# Mutating an antibody against a SPOR domain-containing protein

The target is a SPOR domain-containing protein from Rhodocyclales: MTKTVTGDFSSKDAMENVLDDLVSVGIPRENVFLATEQMQVKVITPDVTEREVTEILMRHNPTKMH

The starting antibody Fv, numbered sequentially along each chain, is: VH: DVHLQESGPGLVKPSQSLSLTCYVTGYSITSIRILTWIRQFPGNKLEWMGYITYDGYTAYNPSLKNRISITRDTSKNQFFLKLNSVTAEDTASYYCAALFAKGGIIEIYWGQGTTLTVSS VL: QIVLTQSPAIMSASPGEKVTLTCSASSTVDFYGIYWYQQKPGSSPKLWIYSTSNLASGVPARFSGSGSGTSYSLTISSLEAEDGASYFCHQAVYDNRTFGGGTKLEIK

Computed backbone of the complex, before any changes:
Amino acid sequence: MTKTVTGDFSSKDAMENVLDDLVSVGIPRENVFLATEQMQVKVITPDVTEREVTEILMRHNPTKMH
Amino acid sequence: DVHLQESGPGLVKPSQSLSLTCYVTGYSITSIRILTWIRQFPGNKLEWMGYITYDGYTAYNPSLKNRISITRDTSKNQFFLKLNSVTAEDTASYYCAALFAKGGIIEIYWGQGTTLTVSS
Amino acid sequence: QIVLTQSPAIMSASPGEKVTLTCSASSTVDFYGIYWYQQKPGSSPKLWIYSTSNLASGVPARFSGSGSGTSYSLTISSLEAEDGASYFCHQAVYDNRTFGGGTKLEIK
């Protein structure tokens, strides 16, 4: 079963750094979506890895987690 | 280009601690996404040991978590492996590696490796 | 812990042949995929394929990766002498990062 983890960010640079941190730990690029108009990063992840993904997003000081 | 070079004592006695240094040149370690330690046992089996991120977060192999520490010194552009309470089963070639990620594209560069023997 | 099994441990093939190396996982790795490393004697491993099917920089187009669930492969469409090496699969799911035991590909 999978979930979508979503965070809002204050800059495009923060979003790009989140993407690169996610892929560096093994999340496939195709599971990460950058919604630039909403300033959101959305990550499709299995339930078992939701916590790791959330921790990575939180390190980049999101303005909101959903 | 980034270059990595491992350095260590070559020989360690059982129950002591293993300490390795990875010397990094060509890039600041604060610009490299992940700095990793991997070891290769006799018989060629590879084991991921742990990493440290550009901003200082660590992750460790659960089988080593009670014995391992990975640290860095950004002023010297070096990062370190400490493994406590070693046994003969820790005899291996030890590698450091640097992972770059930009725009979702990954590159990984490895050092040459250094052999470490644990012998009484 | 996810166990990766590579069989056989040693494989021989001649230049020009199609070669397929396999990697079996003890549980699904679909959402993270499989990495492949190439290692020649006396050298450190090199990233060859990441996220199942993406060739690392500088890897010749004759290499490809595929698979899903628990079954993954690296294929060489037409073997060249320089392809003789050991190939390791690797999975990077969270803190359970493991390698397969490797397949040594020998050129006849």

Every structure and binding effect described here is computed, and none is measured.

Round 1. Problem: What do light-chain Y32→R and N54→L do? Y32 contacts target G26, I27, P46 and T49, while N54 has no lasting contact. Solution: The pair outperforms the start in silico and becomes the incumbent. R32 forms a salt bridge with target E52 and hydrogen-bonds to the V25 backbone, while light-chain F31 gains contact with target I27, P28 and T49. L54 stays clear, so arginine is the likelier contributor.

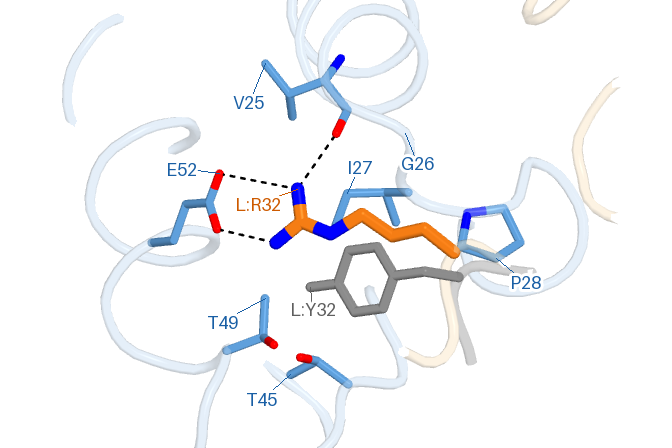
Light-chain Y32→R near target V25, G26 and E52, with the old side chain gray, the new one orange and the target blue. These views use one predicted model apiece and draw its polar contacts as dashes; the discussion ignores those that don't recur across predictions.

Round 2. Problem: How do heavy-chain G104→M and light-chain A92→F fare? The G104 backbone hydrogen-bonds to target D20, and A92 has no regular partner. Solution: Predicted binding is far worse, and no reliable pose emerges. Either larger side chain may crowd its surroundings.

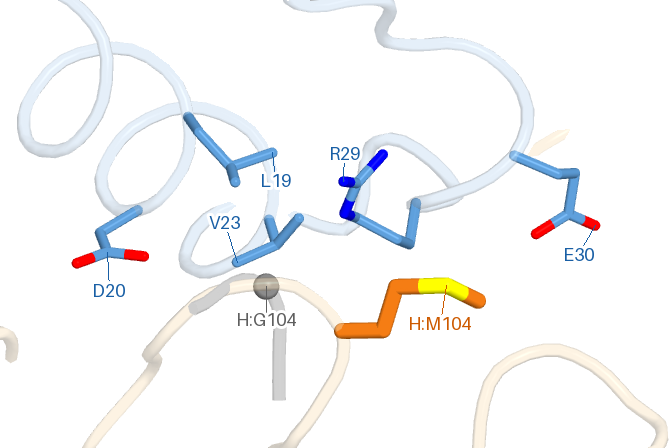
Heavy-chain G104→M, overlaid on the incumbent's pose, near target D20 and R29.

Round 3. Problem: What follows from heavy-chain R33→I with light-chain R32→Y? R33 hydrogen-bonds to target N17 and pairs with D20 and D21, while R32 pairs with target E52. Solution: Computed binding drops sharply, leaving the pose uncertain. Neither replacement carries a charge to complement those acids, which probably matters.

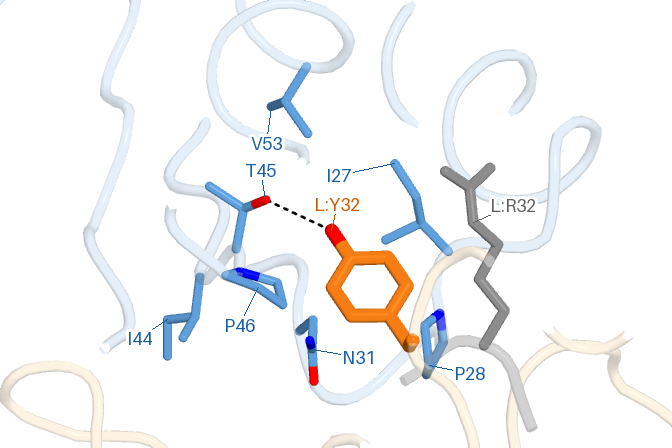
Light-chain R32→Y with target I27, P28 and P46.

Round 4. Problem: Do heavy-chain T53→R and D55→S matter? Neither original residue consistently touches the target. Solution: This variant is predicted to bind better, and both mutations carry forward. The contacts do not explain it: R53 sits near the like-charged target R59, S55 finds no partner, and heavy-chain R33 loses its salt bridge to target D20.

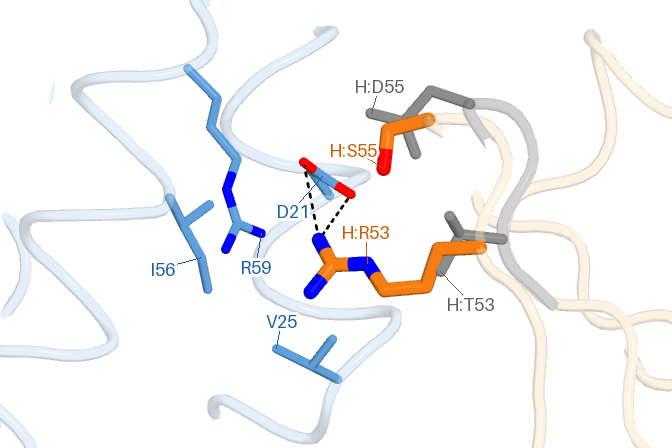
Heavy-chain T53→R and D55→S near target V25 and R59.

Round 5. Problem: What about heavy-chain R33→Y and Y54→H? Both original residues engage target D21, through a salt bridge and a hydrogen bond respectively. Solution: The variant is far inferior by the score. Y33 only grazes target D20, and H54 hardly reaches D21, suggesting that this acidic patch needs its polar partners.

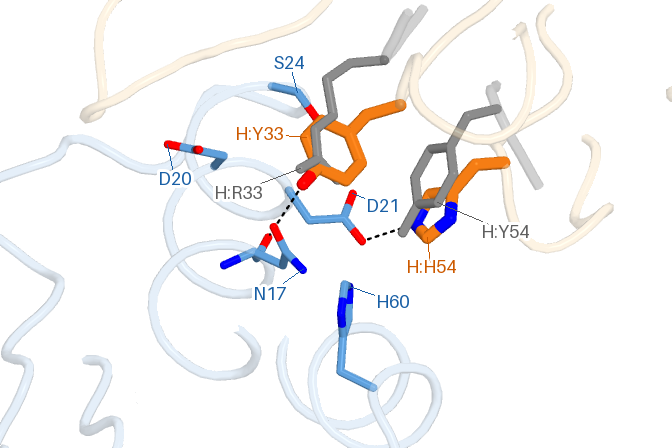
Heavy-chain R33→Y and Y54→H near target N17, D20 and D21.

Round 6. Problem: How does the model treat heavy-chain A101→H with light-chain Y94→N? A101 rests against target D20, and Y94 against target E52. Solution: It rates binding much less likely and settles on no clear pose. Histidine may be too bulky beside the target helix, though the lost tyrosine could also contribute.

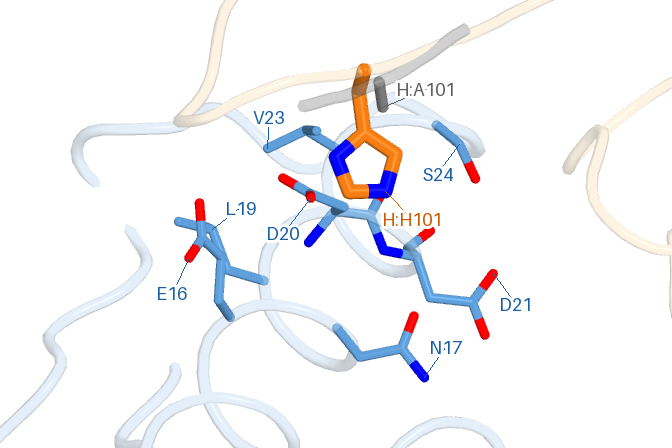
Heavy-chain A101→H, overlaid on the incumbent's pose, near target D20 and S24.

Round 7. Problem: What happens with heavy-chain Y54→P and light-chain F31→T? Y54 hydrogen-bonds to target D21, while F31 covers target I27, P28, N31, P46 and T49. Solution: The pair underperforms badly in silico, with no dependable pose. Proline cannot donate that hydrogen bond, and threonine probably covers too little surface.

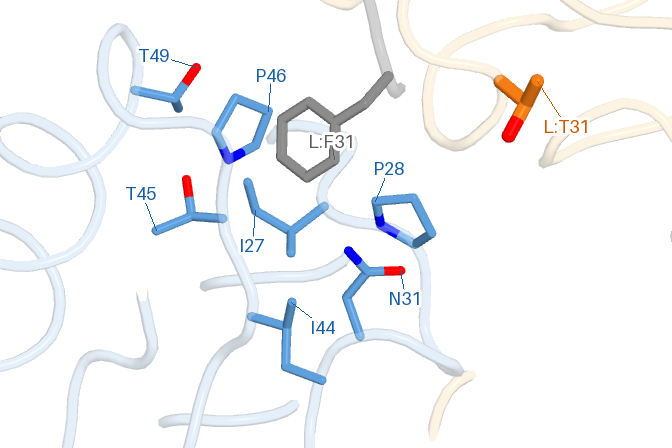
Light-chain F31→T, overlaid on the incumbent's pose, near target I27, P28 and P46.

Round 8. Problem: Where do heavy-chain R53→F and E107→R lead? R53 lies near target R59, and E107 makes no persistent contact. Solution: Computed binding goes up, making this the new incumbent. F53 settles against target V25, plausibly trading charge repulsion for hydrophobic contact. R107 finds no target partner, and its share of the gain is unknown.

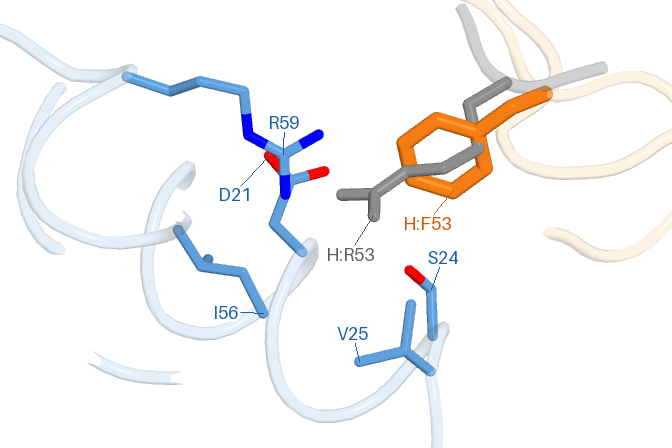
Heavy-chain R53→F near target V25 and R59.

Round 9. Problem: What comes of heavy-chain I34→N and light-chain Y94→S? I34 brushes target S24, and Y94 by now has no stable contact. Solution: The variant is predicted to bind worse. N34 still brushes S24 and S94 remains unengaged, so the contacts offer no explanation.

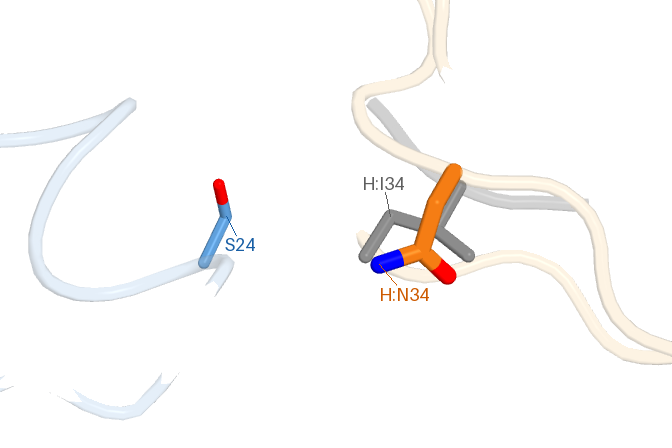
Heavy-chain I34→N beside target S24.

Round 10. Problem: How do light-chain F31→R and Y35→S compare with the incumbent? F31 covers the patch around target P28 and P46, while Y35 skims target G26. Solution: They are far inferior by the score. R31 only grazes target P28 and E30, S35 loses touch, and the pose shifts, costing light-chain R32 its backbone hydrogen bond. A flexible, charged side chain seems ill suited to this largely nonpolar patch.

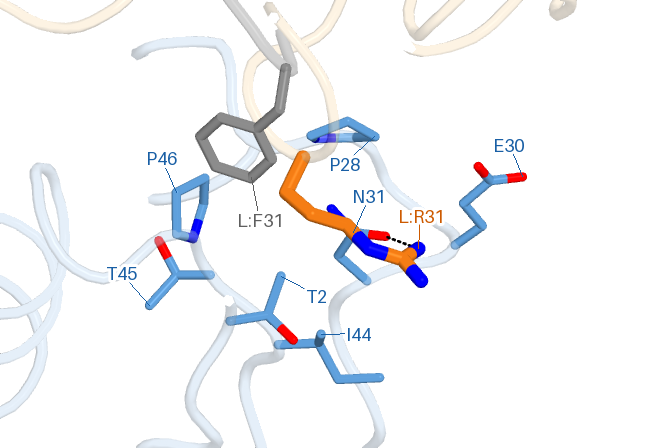
Light-chain F31→R near target P28, E30 and P46.

Round 11. Problem: What is the effect of heavy-chain R33→Q and light-chain R32→N? The arginines form salt bridges with target D21 and E52, respectively. Solution: By the model, binding is far less likely, and the pose is unresolved. Amides can hydrogen-bond, but they lack the charge and reach that at least one site appears to need.

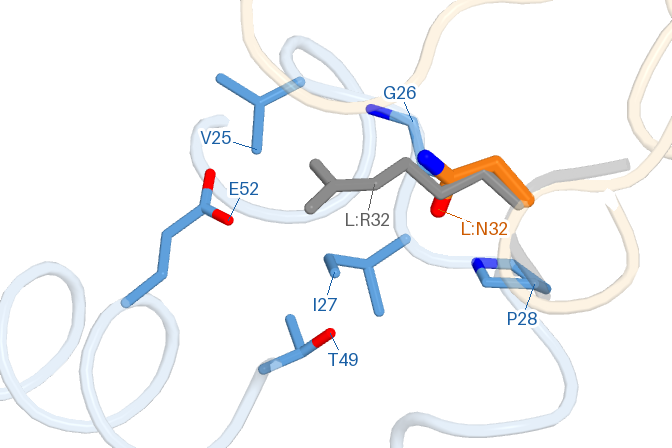
Light-chain R32→N, overlaid on the incumbent's pose, near target V25 and E52.

Round 12. Problem: What do heavy-chain L99→I and G104→L change? L99 lies against target S24, and the G104 backbone bonds to target D20. Solution: Computed binding falls steeply. I99 hardly meets S24, L104 touches target R29 in place of the D20 bond, and heavy-chain A101 loses D20 too. As in round 2, a side chain at 104 may keep the loop from seating closely.

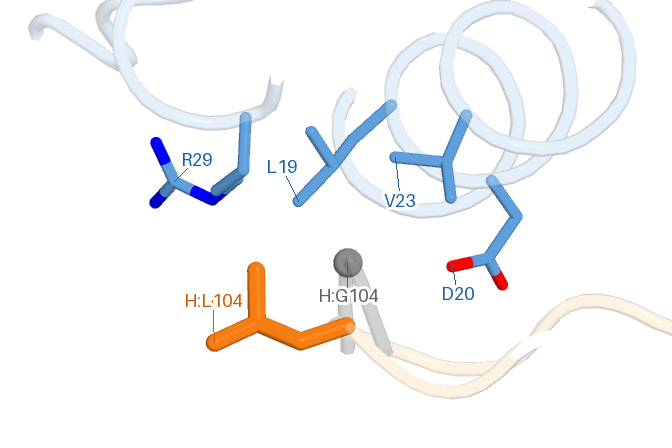
Heavy-chain G104→L near target D20 and R29.

Round 13. Problem: How about light-chain F31→H with Y35→M? F31 spans target I27, P28, N31, P46 and T49, and Y35 lightly touches target G26. Solution: This pair is predicted to bind much worse. The pose moves, H31 contacts target T2 and P46, and M35 has no partner. A smaller, more polar ring may not fill phenylalanine's place.

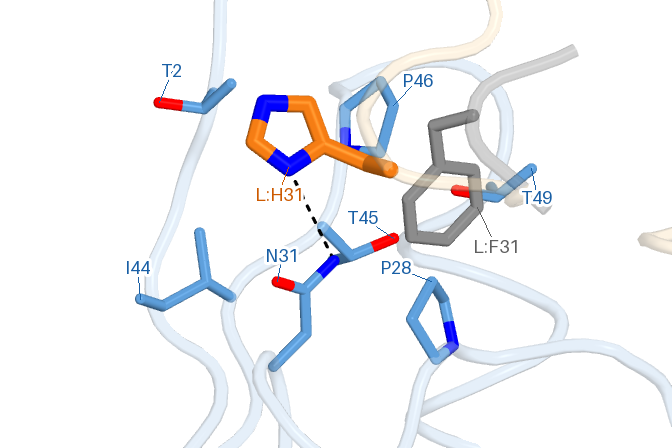
Light-chain F31→H near target T2, P28 and P46.

Round 14. Problem: What results from heavy-chain F53→I and light-chain R32→F? F53 contacts target V25, while R32 bonds to that residue's backbone and to target E52. Solution: The variant heavily underperforms in silico. I53 merely brushes target R59. F32 takes up target I27, P46 and T49, while light-chain F31 loses I27, P28 and T49, so the neighbouring rings may be competing for one surface.

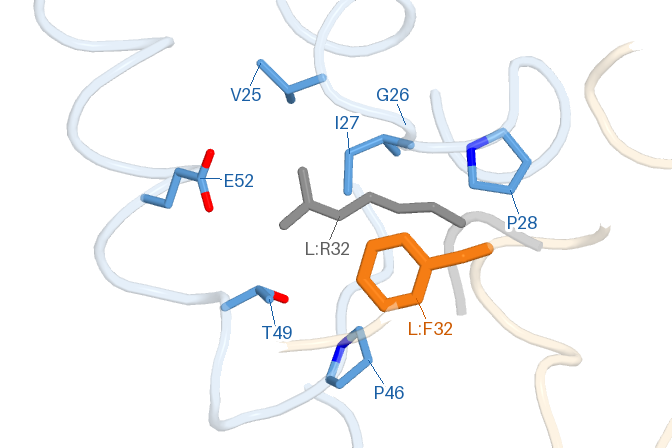
Light-chain R32→F near target I27, P46, T49 and E52.

Round 15. Problem: How do heavy-chain Y54→L and A101→S play out? Y54 hydrogen-bonds to target D21, and A101 nestles against target D20. Solution: Computed binding goes down. S101 adds a hydrogen bond to D20, but L54 loses contact with the target. The new bond apparently does not make up for the missing tyrosine.

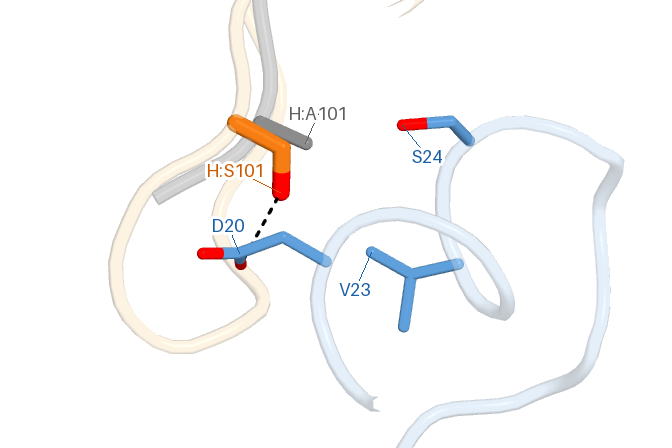
Heavy-chain A101→S near target D20, V23 and S24.

Round 16. Problem: What if heavy-chain A101→S accompanies light-chain R32→Y? A101 touches target D20, while R32 engages target V25, G26, I27 and E52. Solution: The design is less likely to bind, by the model. S101 again bonds to D20, but Y32 contacts only target P46, and light-chain F31 loses the same contacts as in round 14. Arginine probably both secures E52 and leaves F31 room.

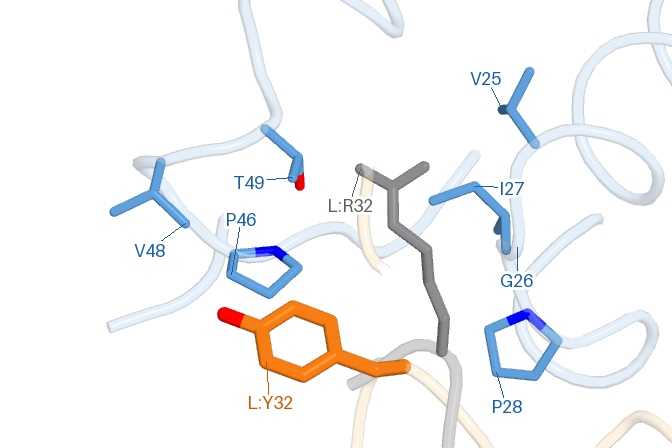
Light-chain R32→Y near target V25, I27 and P46.

Round 17. Problem: What do heavy-chain R33→E and I106→D bring? R33 bonds to target N17 and D21, and I106 leans on target V23. Solution: Predicted binding is far worse, with no trustworthy pose. Glutamate would face like charges at target D20 and D21, and aspartate is a poor match for valine, so either could be responsible.

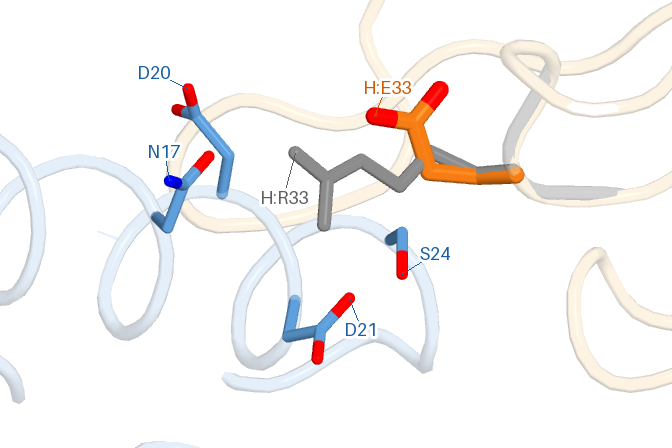
Heavy-chain R33→E, overlaid on the incumbent's pose, near target N17, D20 and D21.

Round 18. Problem: What happens with heavy-chain Y54→K and light-chain F31→G? Y54 bonds to target D21, and F31 covers the patch around target P28 and P46. Solution: The result is far inferior by the score. K54 makes no lasting contact despite its complementary charge, and G31 only skims the patch. Both sites seem to depend on side-chain shape.

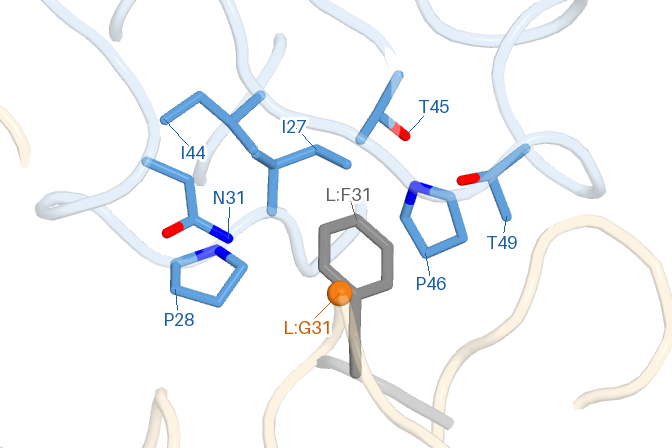
Light-chain F31→G near target I27, P28, N31 and P46.

The best design is the incumbent from round 8, carrying light-chain Y32→R and N54→L and heavy-chain T53→F, D55→S and E107→R. It is predicted to bind far better than the start, with a confidently modelled interface.

Its sequence is: VH: DVHLQESGPGLVKPSQSLSLTCYVTGYSITSIRILTWIRQFPGNKLEWMGYIFYSGYTAYNPSLKNRISITRDTSKNQFFLKLNSVTAEDTASYYCAALFAKGGIIRIYWGQGTTLTVSS VL: QIVLTQSPAIMSASPGEKVTLTCSASSTVDFRGIYWYQQKPGSSPKLWIYSTSLLASGVPARFSGSGSGTSYSLTISSLEAEDGASYFCHQAVYDNRTFGGGTKLEIK

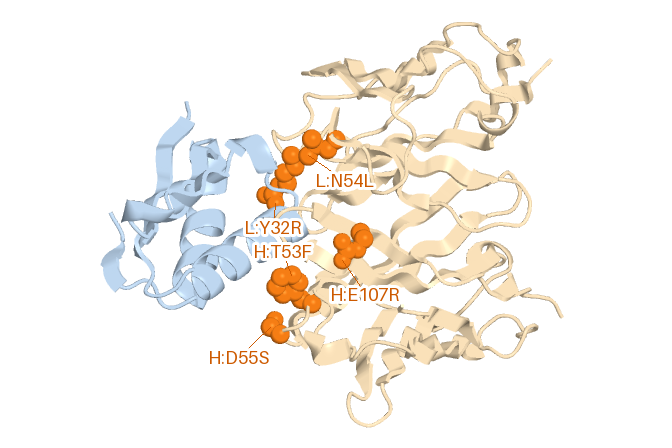
The final complex, with the target pale blue, the antibody pale orange and side chains that differ from the start as orange spheres.

So what does this target want? Mutations always came in pairs, so single-position preferences are inferences. The predictions favor arginines facing its acids: heavy-chain R33 at target D21 and N17, and light-chain R32 at target E52 and the V25 backbone. They also favor aromatic rings, with light-chain F31 over target I27, P28 and P46, heavy-chain F53 on target V25, and heavy-chain Y54 hydrogen-bonding to target D21.

In the heavy chain's third binding loop, the favored arrangement keeps A101, G103 and G104 small and close to target D20, with hydrophobic L99 and I106 against target S24 and V23. The predictions argue against neutralizing or reversing the key arginines, adding bulk at heavy-chain 101 or 104, replacing heavy-chain Y54 or light-chain F31, and placing another aromatic ring at light-chain 32.